Student: The target is the LTD domain of the Caenorhabditis elegans intermediate filament protein ifa-2, and the binder is an antibody Fv.

Target: SRTSYQRSAKGNVAIKETSPEGKFVILENTHRAKEEPLGDWKLKRKIDGKREIVFTFPSDYILHPFQSVKIFARGQGIANPPEVLIFEGDETFGVGANVQTILYNNKGEERATHIQRQ

Starting design: VH: QVQLQQSGPRLVRPSQTLSLTCAISGDSVSNTEFMWSWIRQSPSRGLEWLGRTYYDEEWVNDYAVSVKSRITVNPDTSRNQFTLQLNSVTPEDTALYYCARFPLKSGLKEEDLYYWGQGTLVTVSS VL: QSALTQPASVSGSPGQSITISCTGTSSLAGYMDHVSWYQQHPDKAPKVLLYEASKRASGVSSRFSGSKSGNTASLTISGLQAEDQADYHCSSVISSGKDVFGGGTKLTVL

Predicted structure:
């Protein structure tokens, strides 16, 4: 079987990578010069159309130009803010054949997607 | 097809202002996906980024520290061009000057993102 | 003195593979996914080969490939040909959002 990925972004923050083992998600600021304040933005993962996992950014978080942030599930990595954050809600971001990861701004608007299909 | 065509004087006397123009065809200087840069090249310093302009909700300029006190880069939307002004030149400013279009963001889907002008050799001497 | 360091020269024989490195200071490790590589023949403007570390520009041969590890980006040219003899430049963004170029590498094909 073959896994495929589709990504899109409506602004300067993209979902760069999702771990197939559910260990982490990586976001990137794709603008070379413009800061992106992500306070209270939400990263939602929907696994096989049913299970939903939500990570919320700290209220004062800023993703700097061209920088990435790696978000590990609890126990999967060591925090090193602002470059590395921990999703404290679960030891996994979920694993499945069809996984939809969506970034929402603090107004609930969809800003980026990463879709895994198996 | 995008093309950058440079113009301007090739000889400038010390203490005067070096002025170059980069005319754009096939794109707009106000295109929010790209930035418009000046780069120069000399045997002693190689390629040296001088500065840029771009539009992102407003016009933004960024300049290299080495020339910041003397440089201005201006967009001209009516003529679809951008200019370099470098004040108070010395013989150390003798170089081959290029304008360029570079992407402002990563992950753009277009096929052809980078363009350079043809180059203008500017000599600063009395 | 650039924040990006390249070897001054590299040489190879036709048919061989060569690699040109572009090493930033440790603070540039987060920016190396944004390195561009340019080829410049004598009396010509630079021409982009690769951008975003490994993406080939339109019309660029698959003999040119790019990679990065930590604060070092690498350009690899396989199946070296006489026309590959040129200067090669890397470029990246630094933390202030400004651009920087490496010092350039002269490739000689023997």
């Amino acid at each position: 079987s073959r896994t495929s990925y589709q990504r899109s972004a409506k602004g300067n923050v993209a979902i760069k990578e999702t771990s197939p083992e559910g260990k982490f998600v990586i976001l990137e600021n794709t603008h070379r010069a413009k800061e992106e304040p992500l306070g209270d933005w939400k990263l939602k993962r929907k696994i096989d159309g049913k299970r939903e996992i939500v990570f919320t950014f700290p209220s004062d978080y800023i993703l700097h130009p061209f920088q990435s942030v790696k978000i590990f599930a609890r126990g999967q990595g060591i925090a090193n803010p602002p470059e590395v954050l921990i999703f404290e809600g679960d030891e996994t971001f979920g694993v499945g054949a069809n996984v939809q990861t969506i970034l929402y701004n603090n107004k609930g608007e969809e800003r980026a997607t990463h879709i895994q299909r198996q | 097809q995008v093309q950058l065509q440079q113009s301007g004087p090739r000889l400038v006397r010390p203490s005067q202002t070096l002025s170059l123009t980069c005319a754009i065809s096939g794109d707009s200087v106000s295109n929010t996906e790209f930035m418009w840069s000046w780069i120069r090249q000399s045997p002693s310093r190689g390629l040296e980024w001088l500065g840029r302009t771009y539009y992102d909700e407003e016009w933004v300029n960024d300049y290299a520290v080495s020339v910041k006190s003397r440089i201005t880069v201006n967009p001209d939307t009516s003529r679809n061009q951008f200019t370099l002004q470098l004040n108070s030149v010395t013989p150390e400013d003798t170089a081959l000057y290029y304008c360029a279009r570079f992407p402002l963001k990563s992950g753009l889907k277009e096929e052809d993102l980078y363009y350079w002008g043809q180059g203008t050799l500017v000599t600063v001497s009395s | 003195q650039s924040a990006l360091t390249q070897p001054a020269s590299v040489s190879g024989s036709p048919g061989q593979s060569i690699t040109i490195s572009c090493t930033g200071t440790s603070s540039l490790a987060g920016y190396m996914d944004h390195v561009s590589w340019y080829q410049q023949h004598p009396d010509k403007a630079p021409k982009v080969l690769l951008y975003e570390a490994s993406k080939r520009a339109s019309g660029v041969s698959s003999r040119f490939s790019g990679s990065k590890s930590g604060n070092t980006a690498s350009l690899t040219i396989s199946g070296l040909q006489a026309e590959d003899q040129a200067d090669y430049h890397c470029s990246s963004v630094i933390s202030s959002g400004k651009d920087v170029f490496g010092g350039g590498t002269k490739l000689t094909v023997l």

How does this design sit?

Tutor: None of these binders has been made or tested, so structures and outcomes alike are predictions. Numbering runs sequentially along each chain. Binder residues are labelled heavy or light; all others belong to the target.

The heavy chain holds a target loop. Heavy Leu104 and Ser106 in CDR-H3 pair backbones with target Arg32 and Thr30, respectively, while heavy Asp56 and Glu57 form salt bridges with target Lys34. Light Tyr31, His34 and Val93 surround target Phe66. Light Asp33 pairs with target Lys16, and light Asp99 with target Arg32.

Student: Light His34, in CDR-L1, rests against target Phe66. Would light His34→Tyr make a stronger or a weaker candidate?

Tutor: Weaker, the predictions suggest. Tyrosine keeps Phe66 and hydrogen-bonds to Glu28, but light Tyr31 loses target Gln67, so the larger ring may disturb its neighbour. The parent sequence, meaning the best design so far, stays unchanged unless a mutant beats it.

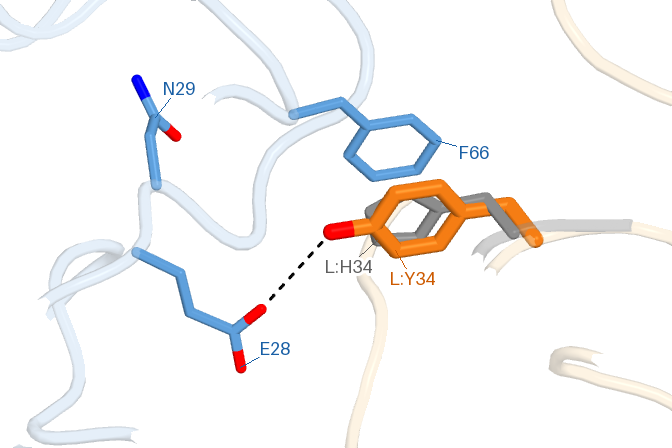
Light His34→Tyr, with the old side chain gray, the new one orange, and target Glu28, Asn29 and Phe66 blue. Dashes in these pictures mark polar contacts in a single prediction; the text follows the consensus of the predictions, so the two can differ.

Student: Heavy Ser106 has that backbone hydrogen bond to target Thr30. Is the heavy Ser106→Pro mutant a stronger or weaker binder than the parent sequence?

Tutor: It is predicted to be far weaker, and no reliable bound arrangement emerges. Proline lacks an amide hydrogen and restricts the backbone, which this version of the interface may tolerate poorly.

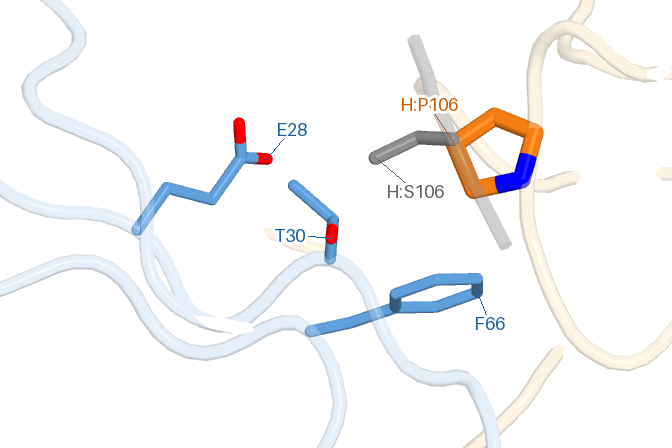
Heavy Ser106→Pro, with target Glu28, Thr30 and Phe66.

Student: Heavy Met35, in CDR-H1, lies against target Arg32. Hypothetically, would heavy Met35→Ala make binding worse or better?

Tutor: Better, as modelled, and this mutant becomes the parent sequence. Alanine makes no lasting contact itself, but heavy Phe102 now meets target Arg32, and heavy Arg52 no longer holds its like charge close to that arginine. Heavy Tyr54 gains target Ala33 and heavy Ser106 bonds to target Glu28, although heavy Glu57 loses its salt bridge. Removing bulk probably lets target Arg32 settle more comfortably.

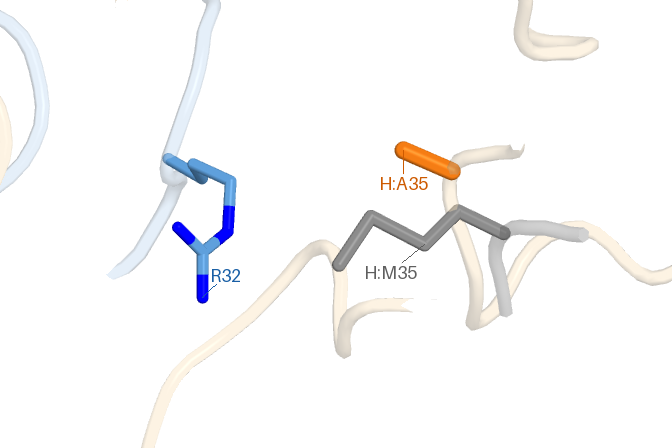
Heavy Met35→Ala, with target Arg32.

Student: Now heavy Tyr54 touches target His31 and Ala33, the heavy Pro103 backbone bonds to target Arg32, and light His34 touches and hydrogen-bonds to target Glu28 and Phe66. Does combining heavy Tyr54→Val, heavy Pro103→Asp and light His34→Phe weaken the interaction?

Tutor: Yes, the predicted interaction weakens greatly. There is no dependable structure to inspect, and no single replacement can be blamed.

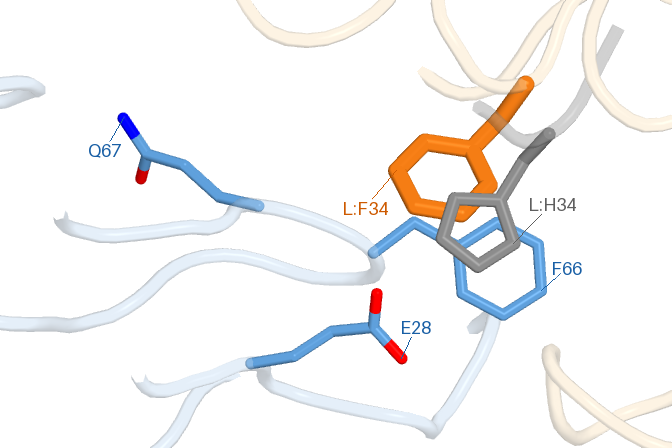
Light His34→Phe, with target Glu28, Phe66 and Gln67.

Student: Light Tyr31 leans on target Phe66 and Gln67. Does light Tyr31→Phe reduce affinity?

Tutor: No, predicted affinity seems steady. Phenylalanine keeps both contacts and adds His64 and Pro65, while heavy Tyr114 loses a hydrogen bond to target Arg32. The hydroxyl of light Tyr31 appears dispensable.

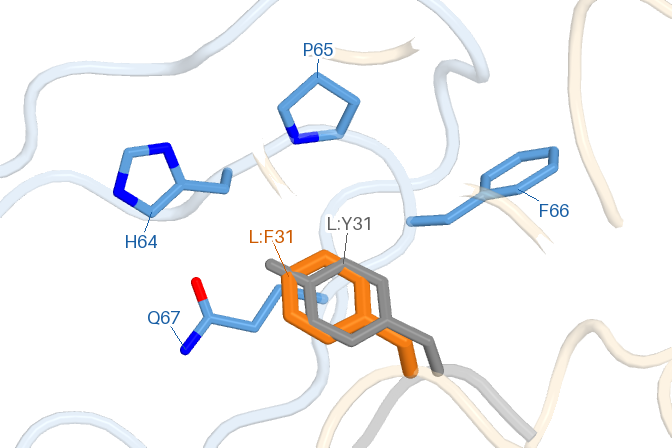
Light Tyr31→Phe, with target His64, Pro65, Phe66 and Gln67.

Student: Heavy Leu104 contacts target His31 and Arg32, light Val93 target Phe66, and light Ser95 target His64. After heavy Leu104→Gln, light Val93→Gly and light Ser95→Leu, does the antibody bind more or less avidly?

Tutor: Less avidly, by prediction. Glutamine preserves the old contacts and the new leucine still touches His64, though without the backbone hydrogen bond. Glycine only grazes Arg32 and Phe66. Lost packing there is a plausible cause, but the three effects cannot be separated.

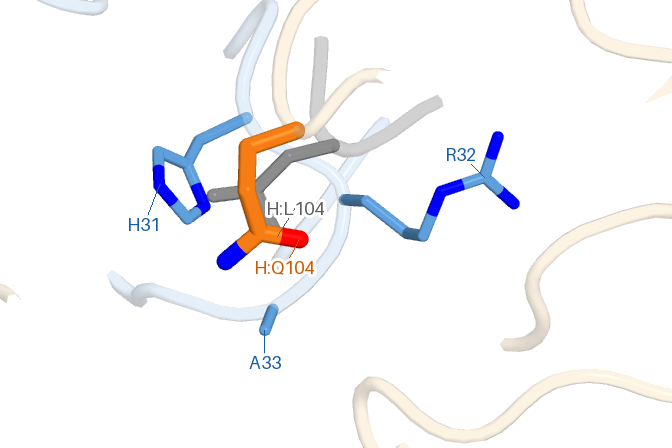
Heavy Leu104→Gln, with target His31, Arg32 and Ala33.

Student: With heavy Ala35 in place, heavy Ser106 bonds to both target Glu28 and Thr30. Would heavy Ser106→Pro be a stronger or a weaker candidate here?

Tutor: Neither; it seems equivalent in the predictions. Proline gives up both bonds and rests on Thr30. The interface with heavy Ala35 apparently accommodates a replacement that the starting one cannot.

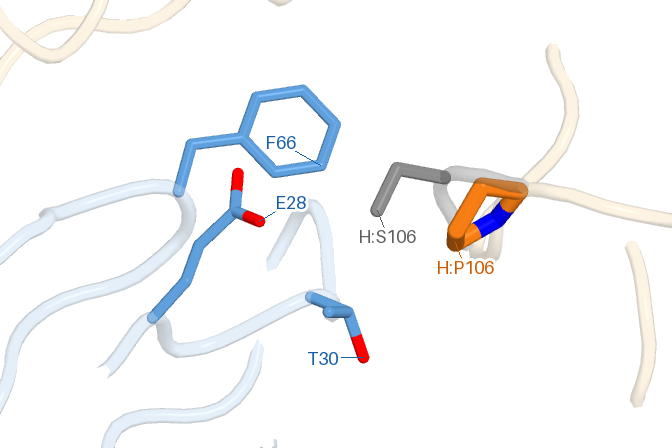
Heavy Ser106→Pro, with target Glu28, Thr30 and Phe66.

Student: Light Asp99, in CDR-L3, forms a salt bridge with target Arg32. Is light Asp99→Glu stronger or weaker than the parent sequence?

Tutor: Neither; computed binding is about on par. The longer acid keeps the bridge and adds packing against Arg32, while heavy Ser106 loses target Glu28. Either length seems to serve.

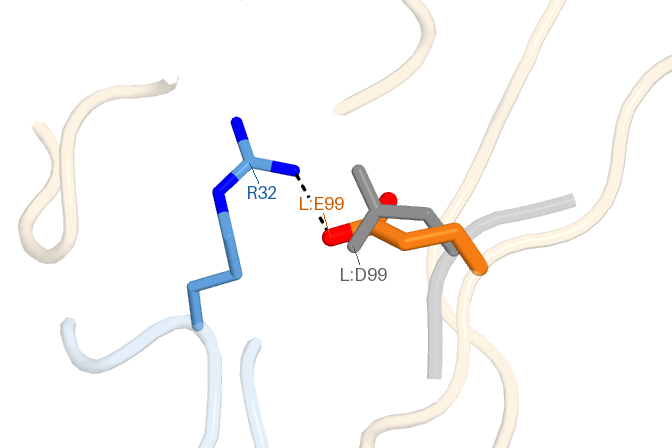
Light Asp99→Glu, with target Arg32.

Student: In this parent sequence, light His34 bonds to target Glu28 and the Phe66 backbone. Would light His34→Tyr now make binding worse or better?

Tutor: Neither better nor worse, as modelled. Tyrosine retains the Glu28 bond and Phe66 packing but drops the backbone bond. Light Tyr31 gains target Pro65, so gains and losses may cancel.

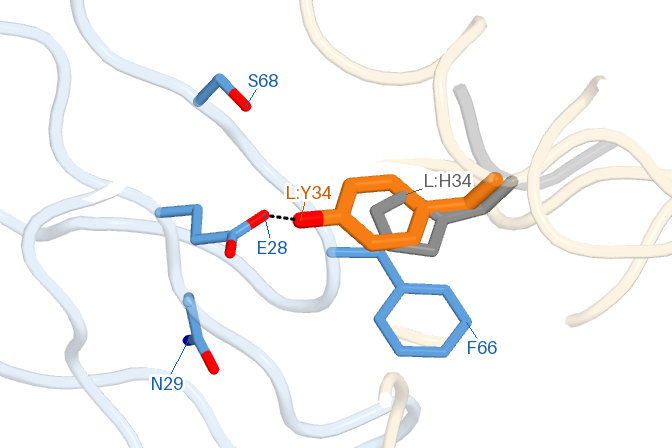
Light His34→Tyr, with target Glu28, Asn29, Phe66 and Ser68.

Student: Light Gly30 only brushes target Phe66, Gln67 and Ser68, while heavy Ser106 and light His34 both bond to target Glu28. Does combining heavy Ser106→Pro, light Gly30→Arg and light His34→Tyr weaken the interaction?

Tutor: Yes, it weakens the modelled interaction. Arginine lies against Gln67, and proline and tyrosine against Phe66, with neither bonding to Glu28. Those two are each neutral alone on this parent sequence, which points to the arginine or to the combination.

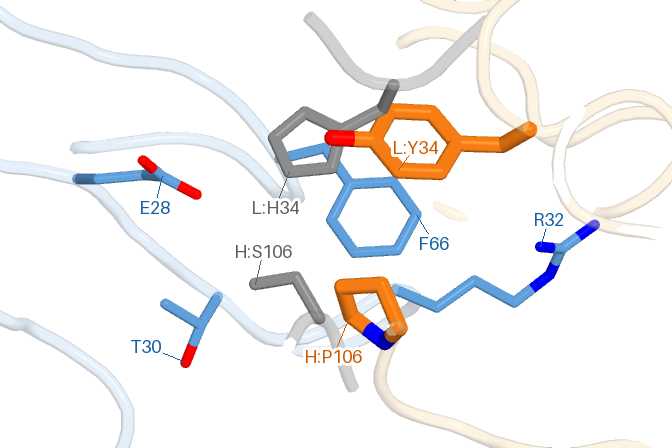
Heavy Ser106→Pro and light His34→Tyr, with target Glu28, Thr30, Arg32 and Phe66.

Student: Light Val93, in CDR-L3, sits against target Phe66. Does light Val93→Glu reduce affinity?

Tutor: Yes, predicted affinity falls sharply. Glutamate leaves Phe66 and touches Arg32 without forming a salt bridge, and that arginine loses heavy Phe102 and Tyr114. A charge probably suits this nonpolar spot badly.

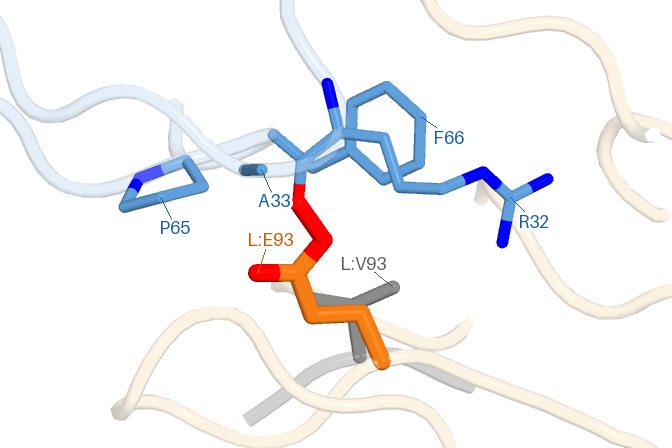
Light Val93→Glu, with target Arg32, Ala33, Pro65 and Phe66.

Student: Light His34 offers target Glu28 and Phe66 both packing and hydrogen bonds. After light His34→Leu, is binding more or less avid?

Tutor: Much less avid, the predictions say. Leucine keeps only the Phe66 packing. Its side chain cannot hydrogen-bond, which is probably costly while the antibody stays in this orientation.

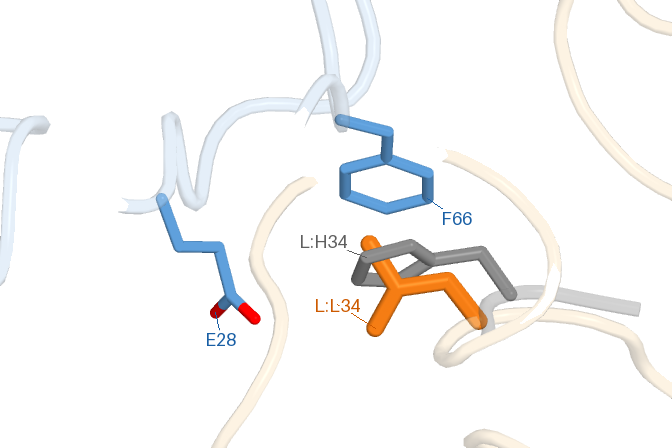
Light His34→Leu, with target Glu28 and Phe66.

Student: Heavy Lys105 bonds to target Asn12 and touches His31, light Ile94 has no steady contact, and light Asp99 pairs with target Arg32. Would heavy Lys105→Gln, light Ile94→Thr and light Asp99→Glu together make a stronger or a weaker candidate?

Tutor: Neither; predicted binding seems equivalent. Glutamine keeps the Asn12 bond and trades His31 for Thr30, threonine skims Pro65, and glutamate keeps the salt bridge. The lysine's charge does not look essential.

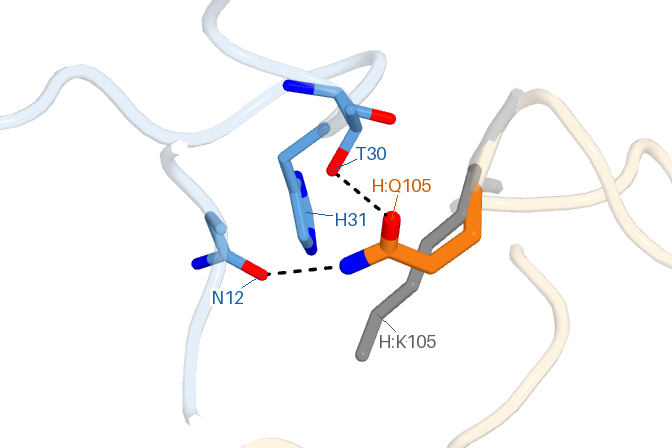
Heavy Lys105→Gln, with target Asn12, Thr30 and His31.

Student: Light Gly30 scarcely reaches the target strand from Phe66 to Ser68. Is light Gly30→Arg alone stronger or weaker than the parent sequence?

Tutor: Weaker, as computed. Yet arginine touches Gln67, pairs backbones with Ser68 and forms a salt bridge with Glu83. Heavy Ser106 loses target Glu28, but that also happens in neutral mutants, so the contacts do not explain this result.

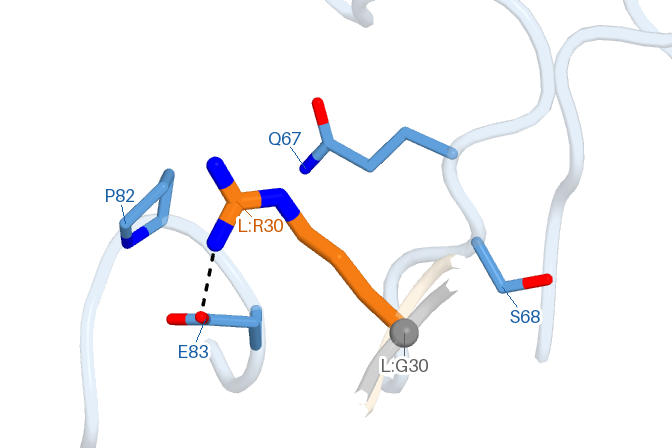
Light Gly30→Arg, with target Gln67, Ser68, Pro82 and Glu83.

Student: Back at light Val93, against target Phe66, would light Val93→Ile make binding worse or better?

Tutor: Worse, by prediction. Isoleucine keeps Phe66 but also reaches Arg32, which loses its hydrogen bond with heavy Tyr114. Even one extra carbon may crowd this space.

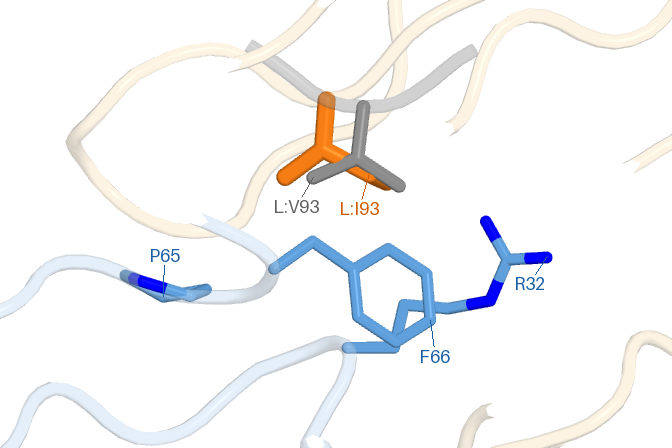
Light Val93→Ile, with target Arg32, Pro65 and Phe66.

Student: Does light His34→Val, replacing the ring that contacts target Glu28 and Phe66, weaken the interaction?

Tutor: No, the modelled interaction is essentially unaffected, but the antibody shifts. Valine touches Arg32, Pro65 and Phe66, while heavy Tyr54 and Lys105 leave target His31. The new seating may compensate for the missing hydrogen bonds in a way unavailable with leucine.

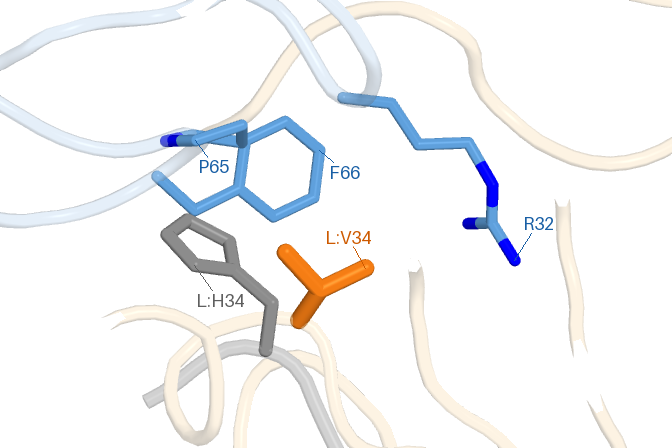
Light His34→Val, with the old binder laid onto the new pose beside target Arg32, Pro65 and Phe66.

Student: Heavy Tyr55, in CDR-H2, has no stable contact, heavy Lys105 meets target Asn12 and His31, and light His34 meets target Glu28 and Phe66. Do heavy Tyr55→Phe, heavy Lys105→Tyr and light His34→Tyr together reduce affinity?

Tutor: No, predicted affinity increases, and all three enter the parent sequence. Heavy Phe55 still has no stable contact. Heavy Tyr105 lies against target His31 without the Asn12 bond. Light Tyr34 hydrogen-bonds to target Glu28 and Ser68 and touches Phe66 and Gln67. That wider reach may help, but the light replacement alone is neutral, so none earns sole credit.

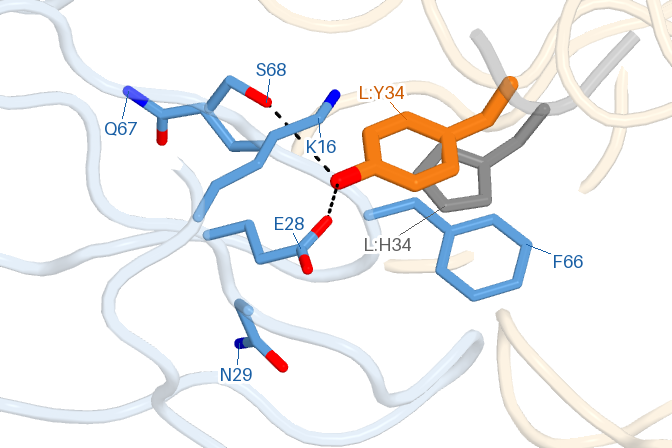
Light His34→Tyr, with target Lys16, Glu28, Asn29, Phe66, Gln67 and Ser68.

Student: Light Tyr31 now covers target His64, Phe66 and Gln67. After light Tyr31→Lys, does the antibody bind more or less avidly?

Tutor: Slightly more avidly, it seems from the predictions, so the replacement is kept. Lysine retains Gln67 and hydrogen-bonds to the Pro65 backbone, while light Tyr34 loses its bond to target Ser68. The new bond may narrowly outweigh that loss and the reduced packing.

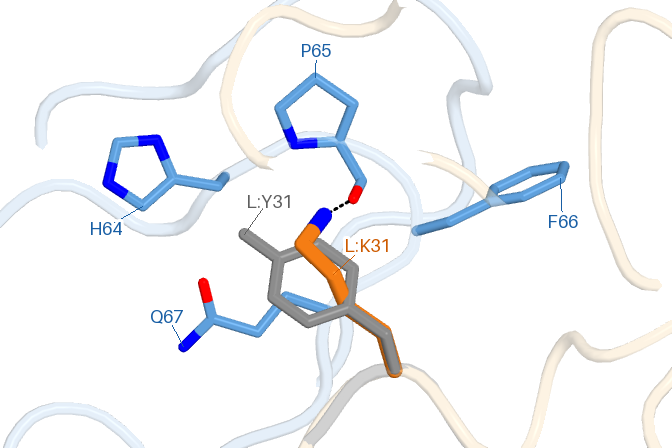
Light Tyr31→Lys, with target His64, Pro65, Phe66 and Gln67.

Student: Which design comes out best overall?

Tutor: The one carrying heavy Met35→Ala, Tyr55→Phe and Lys105→Tyr, with light Tyr31→Lys and His34→Tyr. It is predicted to bind far better than the start, with a confidently modelled interface.

Final design: VH: QVQLQQSGPRLVRPSQTLSLTCAISGDSVSNTEFAWSWIRQSPSRGLEWLGRTYFDEEWVNDYAVSVKSRITVNPDTSRNQFTLQLNSVTPEDTALYYCARFPLYSGLKEEDLYYWGQGTLVTVSS VL: QSALTQPASVSGSPGQSITISCTGTSSLAGKMDYVSWYQQHPDKAPKVLLYEASKRASGVSSRFSGSKSGNTASLTISGLQAEDQADYHCSSVISSGKDVFGGGTKLTVL

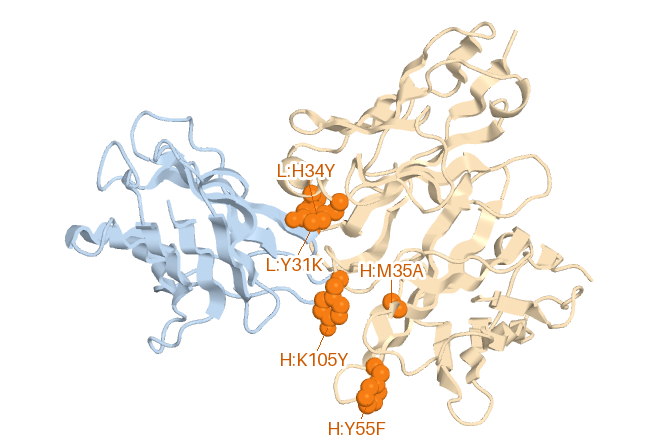
The whole final complex, with the target pale blue, the binder pale orange and the side chains that differ from the start as orange spheres.

Student: So what does this target want from a binder?

Tutor: The predictions favor a grip centred on target Arg32 and Phe66. Around Arg32, they favor a small side chain at heavy 35, aromatic packing from heavy Phe102 and an acid of either length at light 99. Heavy Leu104 and Ser106 pair with the target loop's backbone, heavy Tyr54 and Tyr105 rest on target His31, and heavy Asp56 pairs with target Lys34.

Around Phe66, they favor compact, nonpolar valine at light 93 and, in this orientation, histidine or tyrosine at light 34 to bond with target Glu28. Light 31 accepts an aromatic ring or lysine, and light Asp33 pairs with target Lys16.

They disfavor glutamate or isoleucine at light 93, leucine at light 34 and arginine at light 30, despite its extra contacts. Proline at heavy 106 and tyrosine at light 34 depend on the surrounding sequence, so each needs judging afresh when the parent sequence changes.